# Shaping a nanobody against a DUF2703 protein

An arginine projects from a helix of the target, a bacterial DUF2703 domain-containing protein, offering both a positive charge and a long aliphatic stem. Nearby, another helix presents nonpolar side chains alongside a glutamine and a pair of glutamates.

Target sequence: MADSKKIIIEFLHTDLSRCIRCQMSEVSLEASLKHLDQAIQELGLNVTVKKIPIVTKEAAKKRGFTTSPTIKINGRDIEEIIHGSPRHTKSYCGSCSAVCQEDTECRTFFYDGKTYGYIPRKMIVEAIKKLYPQTKKSSD

Starting nanobody (VHH): QVQLQESGGGLVQPGGSLRLSCAASGDISSIDIVGWYRQSPGKQRELVATISSSGRTNHVYSVKGRFTISRENAKNAWYLQMNSLKPEDTGVYYCHAFKLDSEESWGQGTQVTVSS

The two are predicted to dock like this:
């Protein structure tokens, strides 16, 4: 599992049609990889993105999925990478129309002194740079 | 900042159709998600549908199969085609734009009334 050239990104989410925060986080992930595209190519990193909808209690339990959305990089939660521990804080979305439902709650993310209802692009970029320090030459 | 203007609302009979338009102006580069929301009297604004810059769409269950969100790139405009309208679709419809690392933008809304 510890292939130094392989980046496996798991994006775990509930129903995208009802979760604007999941949709925002998906955009954020795509933008972060575009930002790092040149560094990824120059270092020969092989990036695989797995978008994993979690639609049953059994799937959530098997994966330890309690809040939506979640990004794991090489099996590690993004908050573990950034903050040294996985945090699964919850809140209500900023929009009145979309919330995570059922046995999964809406997740918030703390980054650079702010709390976000989605996973910020810069948080994803920093997490990758911490795991692959050779990418730190990439401009933010 | 992005400015949004909705149009196309009105009074329509049950089973009828309307097409809402959302025109964007201002700093419209790199809009990442456009959404339609609606608000019925006395209720909270709720998500109806979204379209991403890559063209991916999402529709909430209550409108799936009846409403279709779309984009016309050449005019920086987005649409909500509403078919088989029901009285419960009555409300003010808002266009919403999300740009990554920026503030969200909302239109002023357009009234849709489904009544005989």
């Amino acid at each position: 599992m510890a292939d130094s050239k392989k980046i496996i990104i798991e994006f775990l989410h509930t129903d995208l049609s009802r979760c604007i925060r999941c949709q925002m986080s998906e955009v954020s992930l795509e933008a972060s990889l575009k930002h790092l595209d040149q560094a990824i190519q120059e270092l020969g990193l092989n990036v695989t993105v797995k978008k994993i909808p979690i639609v049953t209690k059994e799937a959530a339990k098997k994966r330890g999925f309690t809040t939506s959305p979640t990004i794991k990089i090489n099996g590690r939660d993004i908050e573990e990478i950034i903050h040294g521990s996985p945090r699964h804080t919850k809140s209500y979305c900023g929009s009145c129309s979309a919330v995570c439902q059922e046995d999964t709650e809406c997740r918030t993310f703390f980054y650079d002194g702010k709390t976000y209802g989605y996973i910020p692009r810069k948080m994803i970029v920093e997490a990758i740079k911490k795991l692959y320090p050779q990418t730190k030459k990439s401009s933010d | 900042q992005v400015q949004l203007q909705e149009s196309g609302g009105g009074l329509v009979q049950p089973g009828g159709s309307l097409r809402l338009s959302c025109a964007a102006s201002g700093d419209i580069s790199s809009i990442d998600i456009v959404g339609w929301y609606r608000q019925s009297p006395g209720k909270q604004r709720e998500l109806v549908a979204t379209i991403s810059s890559s063209g991916r769409t999402n529709h909430v269950y209550s409108v799936k199969g009846r409403f279709t969100i779309s984009r016309e790139n050449a005019k920086n405009a987005w649409y909500l085609q509403m078919n088989s309208l029901k009285p419960e679709d009555t409300g003010v419809y808002y266009c919403h734009a999300f740009k990554l690392d920026s503030e969200e933008s909302w239109g002023q809304g357009t009234q849709v009334t489904v009544s005989s």

All structures and binding outcomes described here were computed, not measured. Residues are numbered sequentially along each chain rather than by an antibody scheme. Each candidate carried script-chosen replacements and was compared with its parent, the best design up to that point.

## The charged contacts and the helical face

The first candidate was R56→H + L100→F + D101→R. Binder R56, in CDR2, had formed salt bridges with target E26 and E30. In CDR3, L100 had rested against target S28, Y118 and the projecting arginine, R121, with which D101 had paired. Predicted affinity decreased sharply relative to the parent, and no reliable pose emerged. Placing arginine opposite arginine plausibly caused repulsion, while the mostly neutral histidine would pair poorly with glutamates.

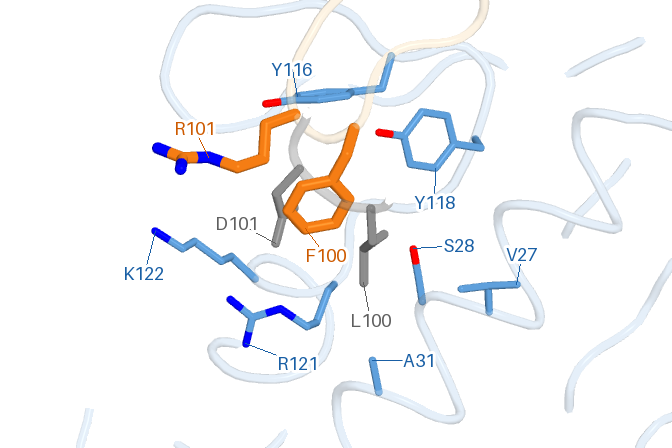
Binder L100→F and D101→R near target Y118 and R121, with old side chains gray, new ones orange and target residues blue. Only one of the repeated predictions is pictured each time, with dashes for its possible hydrogen bonds; the text follows the consensus of the predictions, so the two can differ.

In D32→I + I33→F + R56→N, the CDR2 arginine changed alongside CDR1, where D32 had touched target V27 and I33 had covered target I20, Q23, M24 and V27. The swap left a much weaker predicted binder. I32 retained target V27, but F33 reached only target I20 and Q23, and N56 found no lasting partner. The missing salt bridges and packing probably outweighed new hydrogen bonds to the target backbone elsewhere.

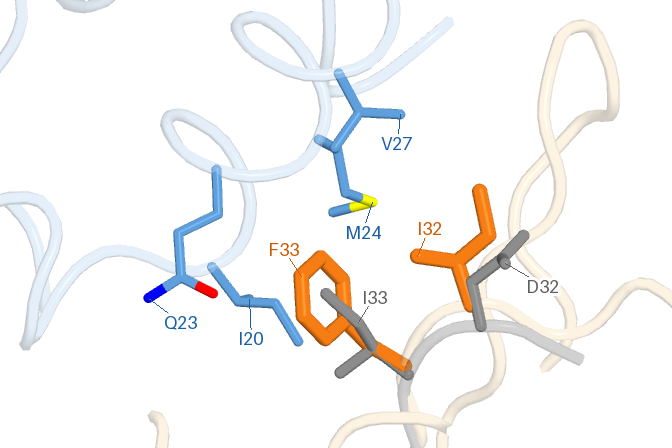
Binder I33→F and D32→I beside target I20, Q23, M24 and V27, with the parent superimposed on the candidate's pose.

D32→T + F98→V + E104→L altered the binder's contact with target V27, an aromatic ring lying against target M24 and Y118, and a glutamate that only grazed M24. The modelled outcome for engagement was a loss. T32 still met target V27 and L104 made no persistent contact, while V98 kept target M24 but lost Y118. Valine was probably too small to span both as phenylalanine had.

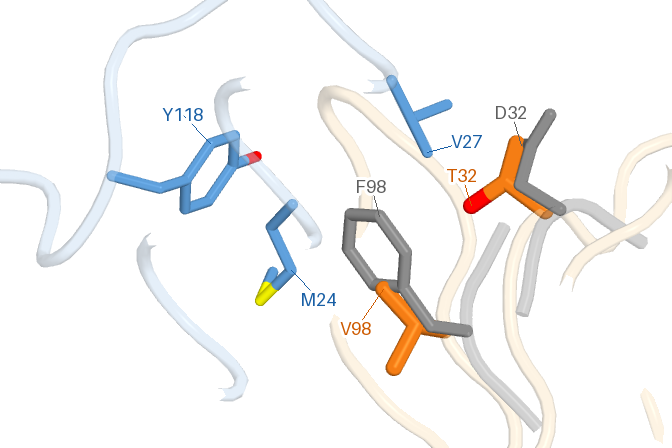
Binder F98→V and D32→T with target M24, V27 and Y118.

The next candidate, I33→V + T50→K + N58→Q, changed the surroundings of target Q23. Binder I33 had packed against it, T50 had hydrogen-bonded to it, and N58 had touched it along with target L16 and S17. The prediction was essentially no change in affinity. In a shifted pose, V33 retained only target V27, K50 brushed the helix and Q58 disengaged. New hydrogen bonds, from binder Y37 to target Q23 and between the backbones of binder L47 and target S17, may have compensated. The parent was retained.

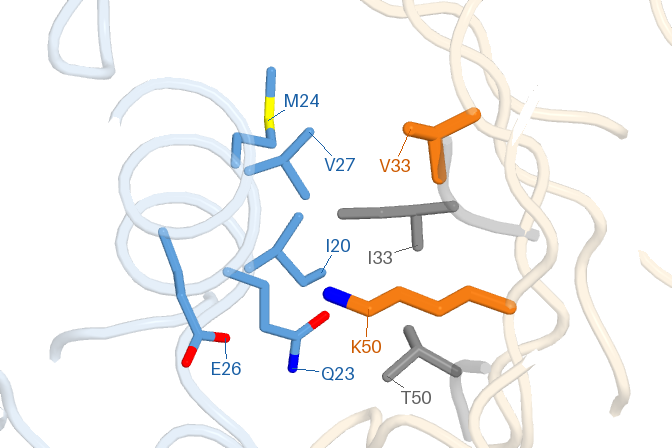
Binder I33→V and T50→K facing target Q23, M24, E26 and V27.

## CDR3 and the surface around the target's tyrosines

T50→P + F98→Y + L100→F replaced the binder's hydrogen-bond partner for target Q23 and both residues lying against target Y118. Computed affinity fell far below the parent's. The nanobody docked differently, with P50 against target I20, Q23 and M24, Y98 hydrogen-bonded to target R21 and S91, and F100 against target K114, T115 and Y116. Proline lacks threonine's hydroxyl, and the enlarged CDR3 side chains may have fitted the original site poorly.

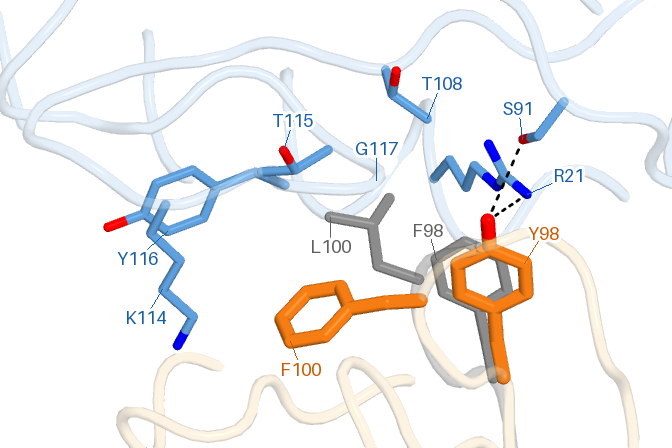
Binder L100→F and F98→Y near target R21, S91, K114 and Y116, with the parent superimposed on the candidate's pose.

K99→R + S102→E + E104→D involved CDR3 positions with little direct contact, only E104 having brushed target M24. These replacements left the nanobody a stronger predicted binder, and all were carried forward. None of the new side chains touched the target consistently, so contacts did not explain the gain. An effect on loop conformation or overall charge was possible.

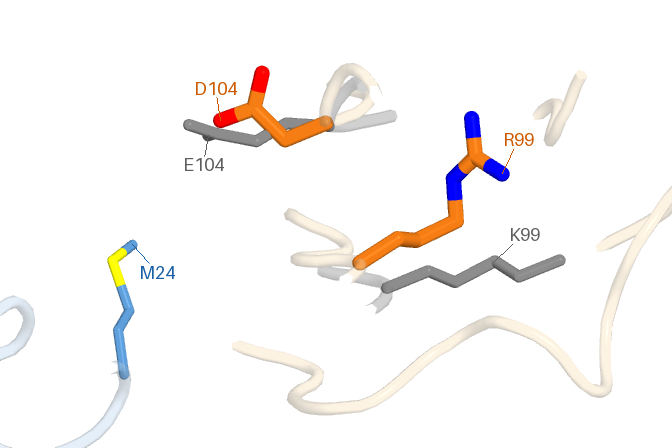
Binder E104→D and K99→R shown with target M24.

The new parent was altered by R56→K + N58→M + F98→D. Binder R56 had paired with the target glutamates, N58 had met target L16, S17 and Q23, and F98 had spanned target M24 and Y118. The modelled grip loosened greatly. In a different pose, D98 formed a salt bridge with target R21, M58 touched target Q23 and V27, and K56 lay near the like-charged target R121. A carboxylate was probably ill suited to the surface that phenylalanine had covered.

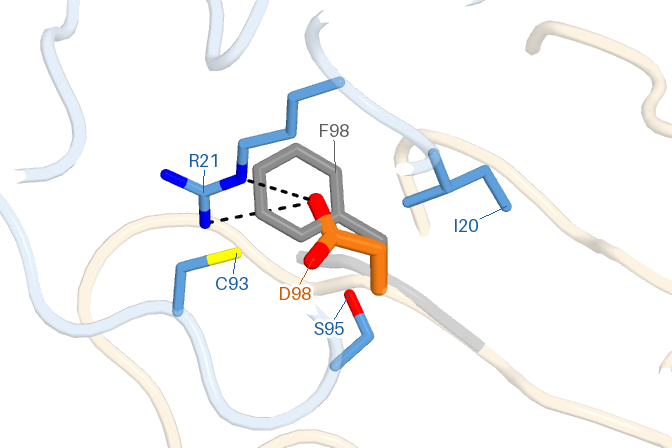
Binder F98→D near target I20 and R21, with the parent superimposed on the candidate's pose.

N58→S + L100→Y + D101→P changed the same asparagine, the leucine against target S28 and Y118, and the aspartate paired with target R121. The predicted result for engagement was a large loss, and the binder could not be placed with confidence. Proline removed the negative charge and would constrain the backbone, while tyrosine added bulk next door; either could have disturbed CDR3.

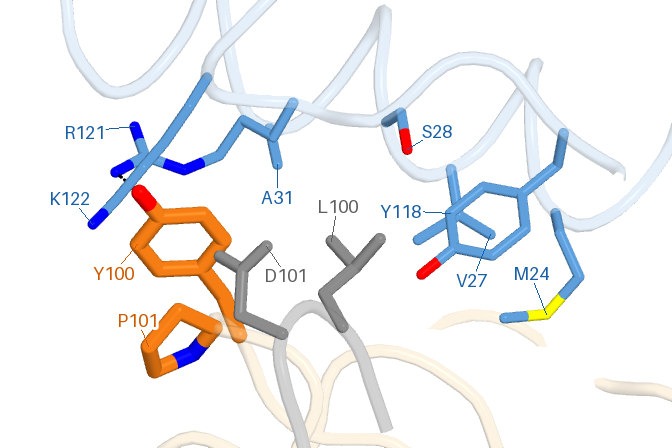
Binder L100→Y and D101→P near target S28, Y118 and R121.

In V34→A + S52→T + D101→E, binder V34 had lacked a steady partner, S52 had skimmed target V27, and D101 had made the salt bridge to target R121. The candidate showed a gain in predicted affinity and became the parent. A34 remained out of steady contact, whereas T52 settled against target V27. E101 kept the salt bridge, lay against target Y116, P120 and R121, and hydrogen-bonded to the backbone of target R121 and K122, while its own backbone bonded to target Y118. Glutamate's longer reach and threonine's extra methyl group plausibly helped, though neither was tested alone.

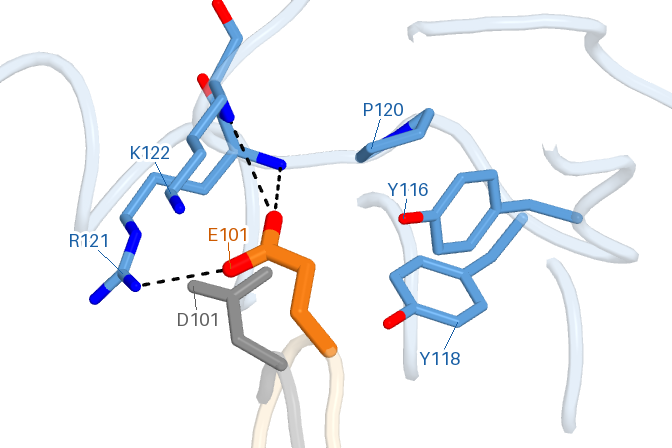
Binder D101→E among target Y116, Y118, P120, R121 and K122.

## The nonpolar centre

I33→L + F98→Y + L100→F followed. In the parent, I33 had touched target Q23, M24 and V27, while F98 and L100 together had covered target M24, V27, S28, Y118 and R121. Predicted affinity decreased steeply. The pose shifted: L33 kept only target V27, Y98 left target M24 and hydrogen-bonded to R121, and F100 reached target A31, H35 and V125. Binder E101 also lost its backbone bond to target Y118. Shape apparently mattered here even among chemically similar side chains.

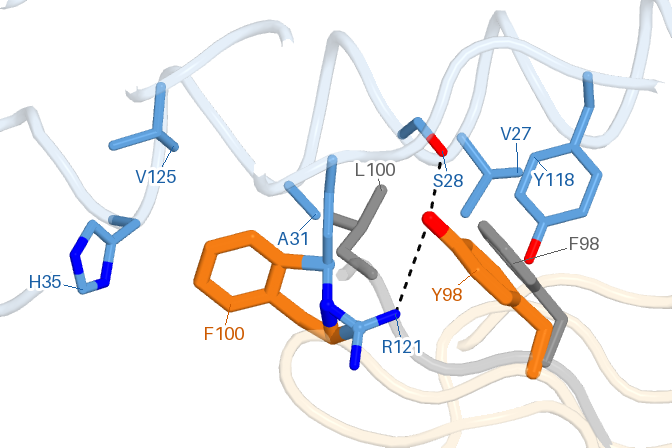
Binder L100→F and F98→Y near target A31, H35, Y118 and R121, with the parent superimposed on the candidate's pose.

I33→F + R56→Y + L100→Y introduced aromatic rings where the binder had packed around target V27, paired with target E26 and E30, and leaned on target Y118 and R121. The exchange left a far weaker binder in the prediction, with no dependable pose. Crowding at the centre and loss of the CDR2 positive charge were both plausible causes.

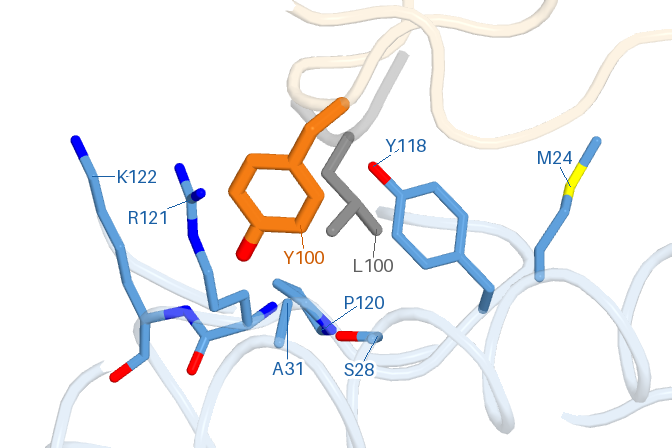
Binder L100→Y near target S28, Y118 and R121, with the candidate superimposed on the parent's pose.

The binder was next altered by N58→D + F98→Y + L100→A, affecting its contact with target L16, S17 and Q23 and the nonpolar pair against target Y118. Its computed grip was greatly loosened. The pose was too uncertain to assign contacts, but alanine would cover little of leucine's footprint, suggesting that too little bulk could also be costly.

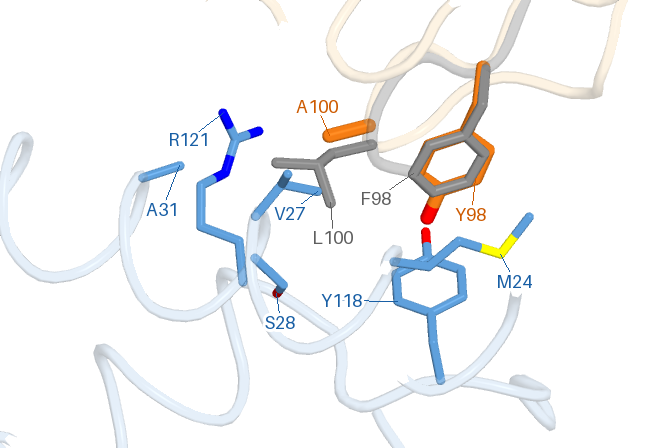
Binder F98→Y and L100→A near target M24, V27 and Y118, with the candidate superimposed on the parent's pose.

## The polar flanks

N58→S + F98→Y + E101→D changed the binder residues against target L16, S17 and Q23, against target M24 and Y118, and around target R121. The predicted outcome for engagement was a heavy loss. Y98 preserved phenylalanine's partners, but S58 only grazed those of asparagine. D101 kept the salt bridge without the surrounding packing and hydrogen bonds, and binder T52 lost target V27. This suggested that reach mattered as well as charge at position 101, although the other replacements could have contributed.

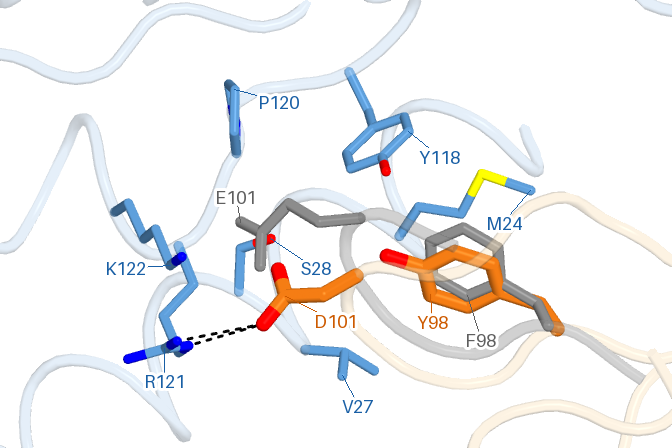
Binder E101→D and F98→Y with target M24, Y118, P120, R121 and K122.

R56→S + N58→T + E101→N neutralised the binder's partners for target E26, E30 and R121 and changed the asparagine beside target L16, S17 and Q23. The candidate showed a large loss in modelled affinity. In a shifted pose, S56 had no stable partner, T58 touched only target S17, and N101 hydrogen-bonded only to target Y118. Losing salt bridges on both flanks was the likely cause.

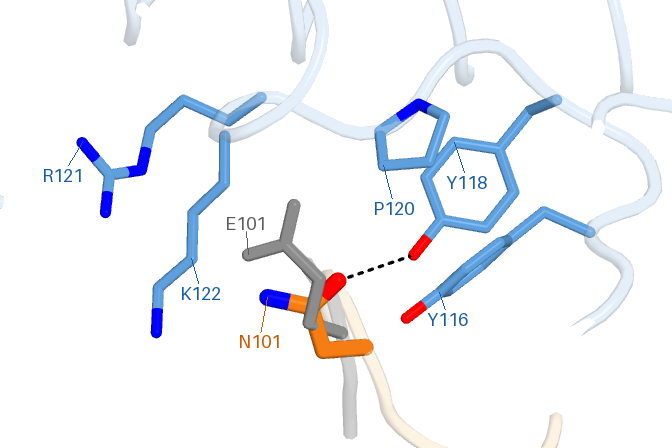
Binder E101→N with target Y116, Y118, P120, R121 and K122.

R56→Y + N58→L + L100→N exchanged the same CDR2 residues, which had met the target's glutamates and its L16 loop, along with the leucine against target V27, S28, Y118 and R121. Predicted affinity dropped far below the parent's, and no trustworthy arrangement was found. Tyrosine could not reproduce the salt bridges, and a polar amide probably substituted poorly for leucine.

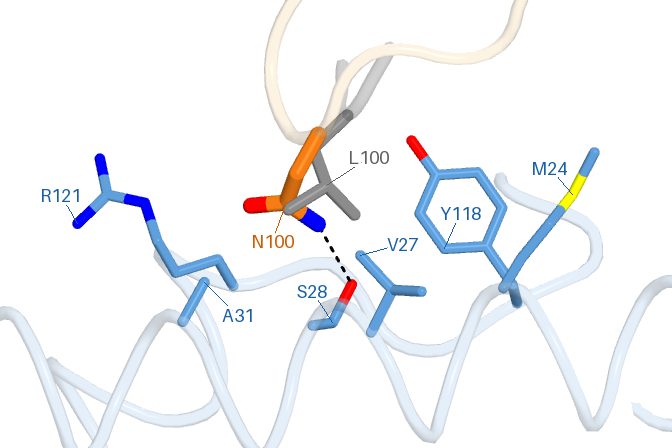
Binder L100→N near target V27, S28, Y118 and R121.

In T50→L + N58→M + E101→Y, binder T50 and N58 had both engaged target Q23, while E101 had held target R121 and the adjacent backbone. The swap left a much weaker predicted binder. It adopted a different pose, with L50 on target M24, M58 on target R21 and C93, and Y101 touching target A31 and hydrogen-bonding to E30. The polar groups that were removed had probably helped to orient the nanobody.

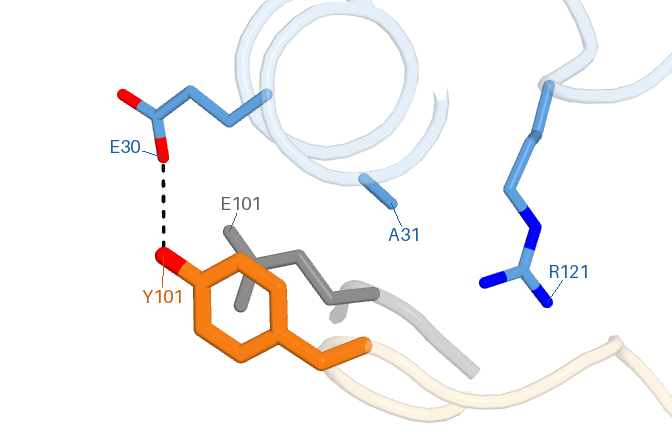
Binder E101→Y near target E30, A31 and R121, with the parent superimposed on the candidate's pose.

## The interface as a whole

The best design combined K99→R + S102→E + E104→D with V34→A + S52→T + D101→E. It was predicted to bind far better than the starting nanobody, and its interface was modelled with confidence. The framework also took part: binder Y37 touched target C96, the L47 backbone hydrogen-bonded to target S97, and binder Y61 engaged target D15 and R18.

Final sequence: QVQLQESGGGLVQPGGSLRLSCAASGDISSIDIAGWYRQSPGKQRELVATITSSGRTNHVYSVKGRFTISRENAKNAWYLQMNSLKPEDTGVYYCHAFRLEEEDSWGQGTQVTVSS

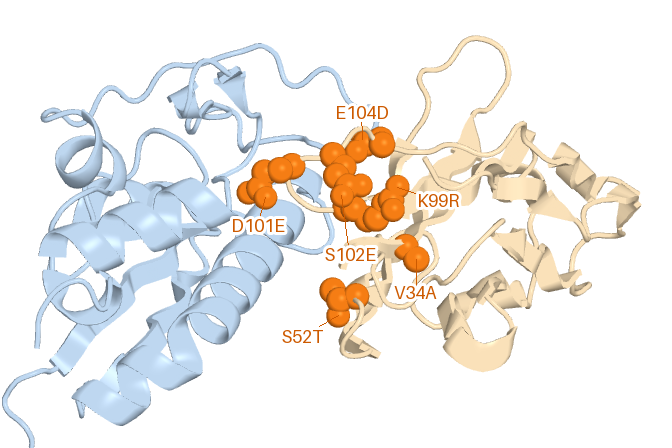
The final complex, with the target pale blue, the binder pale orange and side chains that differ from the start shown as orange spheres.

Because replacements were always made together, the preference at each position remains an inference. The predictions favored a closely fitted nonpolar centre, with binder I33, F98 and L100, joined by T52, covering target M24, V27 and Y118. On one flank they favored arginine at binder position 56 opposite target E26 and E30. On the other they favored glutamate at 101, long enough to reach both the charge and the backbone of target R121. Small polar residues at binder 50 and 58 suited target Q23 and the nearby loop, although one rearrangement of this region, which included valine at 33, was tolerated.

The predictions disfavored every candidate that replaced binder R56, F98 or L100, even with a similar side chain. They also argued against phenylalanine or leucine at 33, and against shortening, neutralising or reversing the charge of the acidic side chain at 101.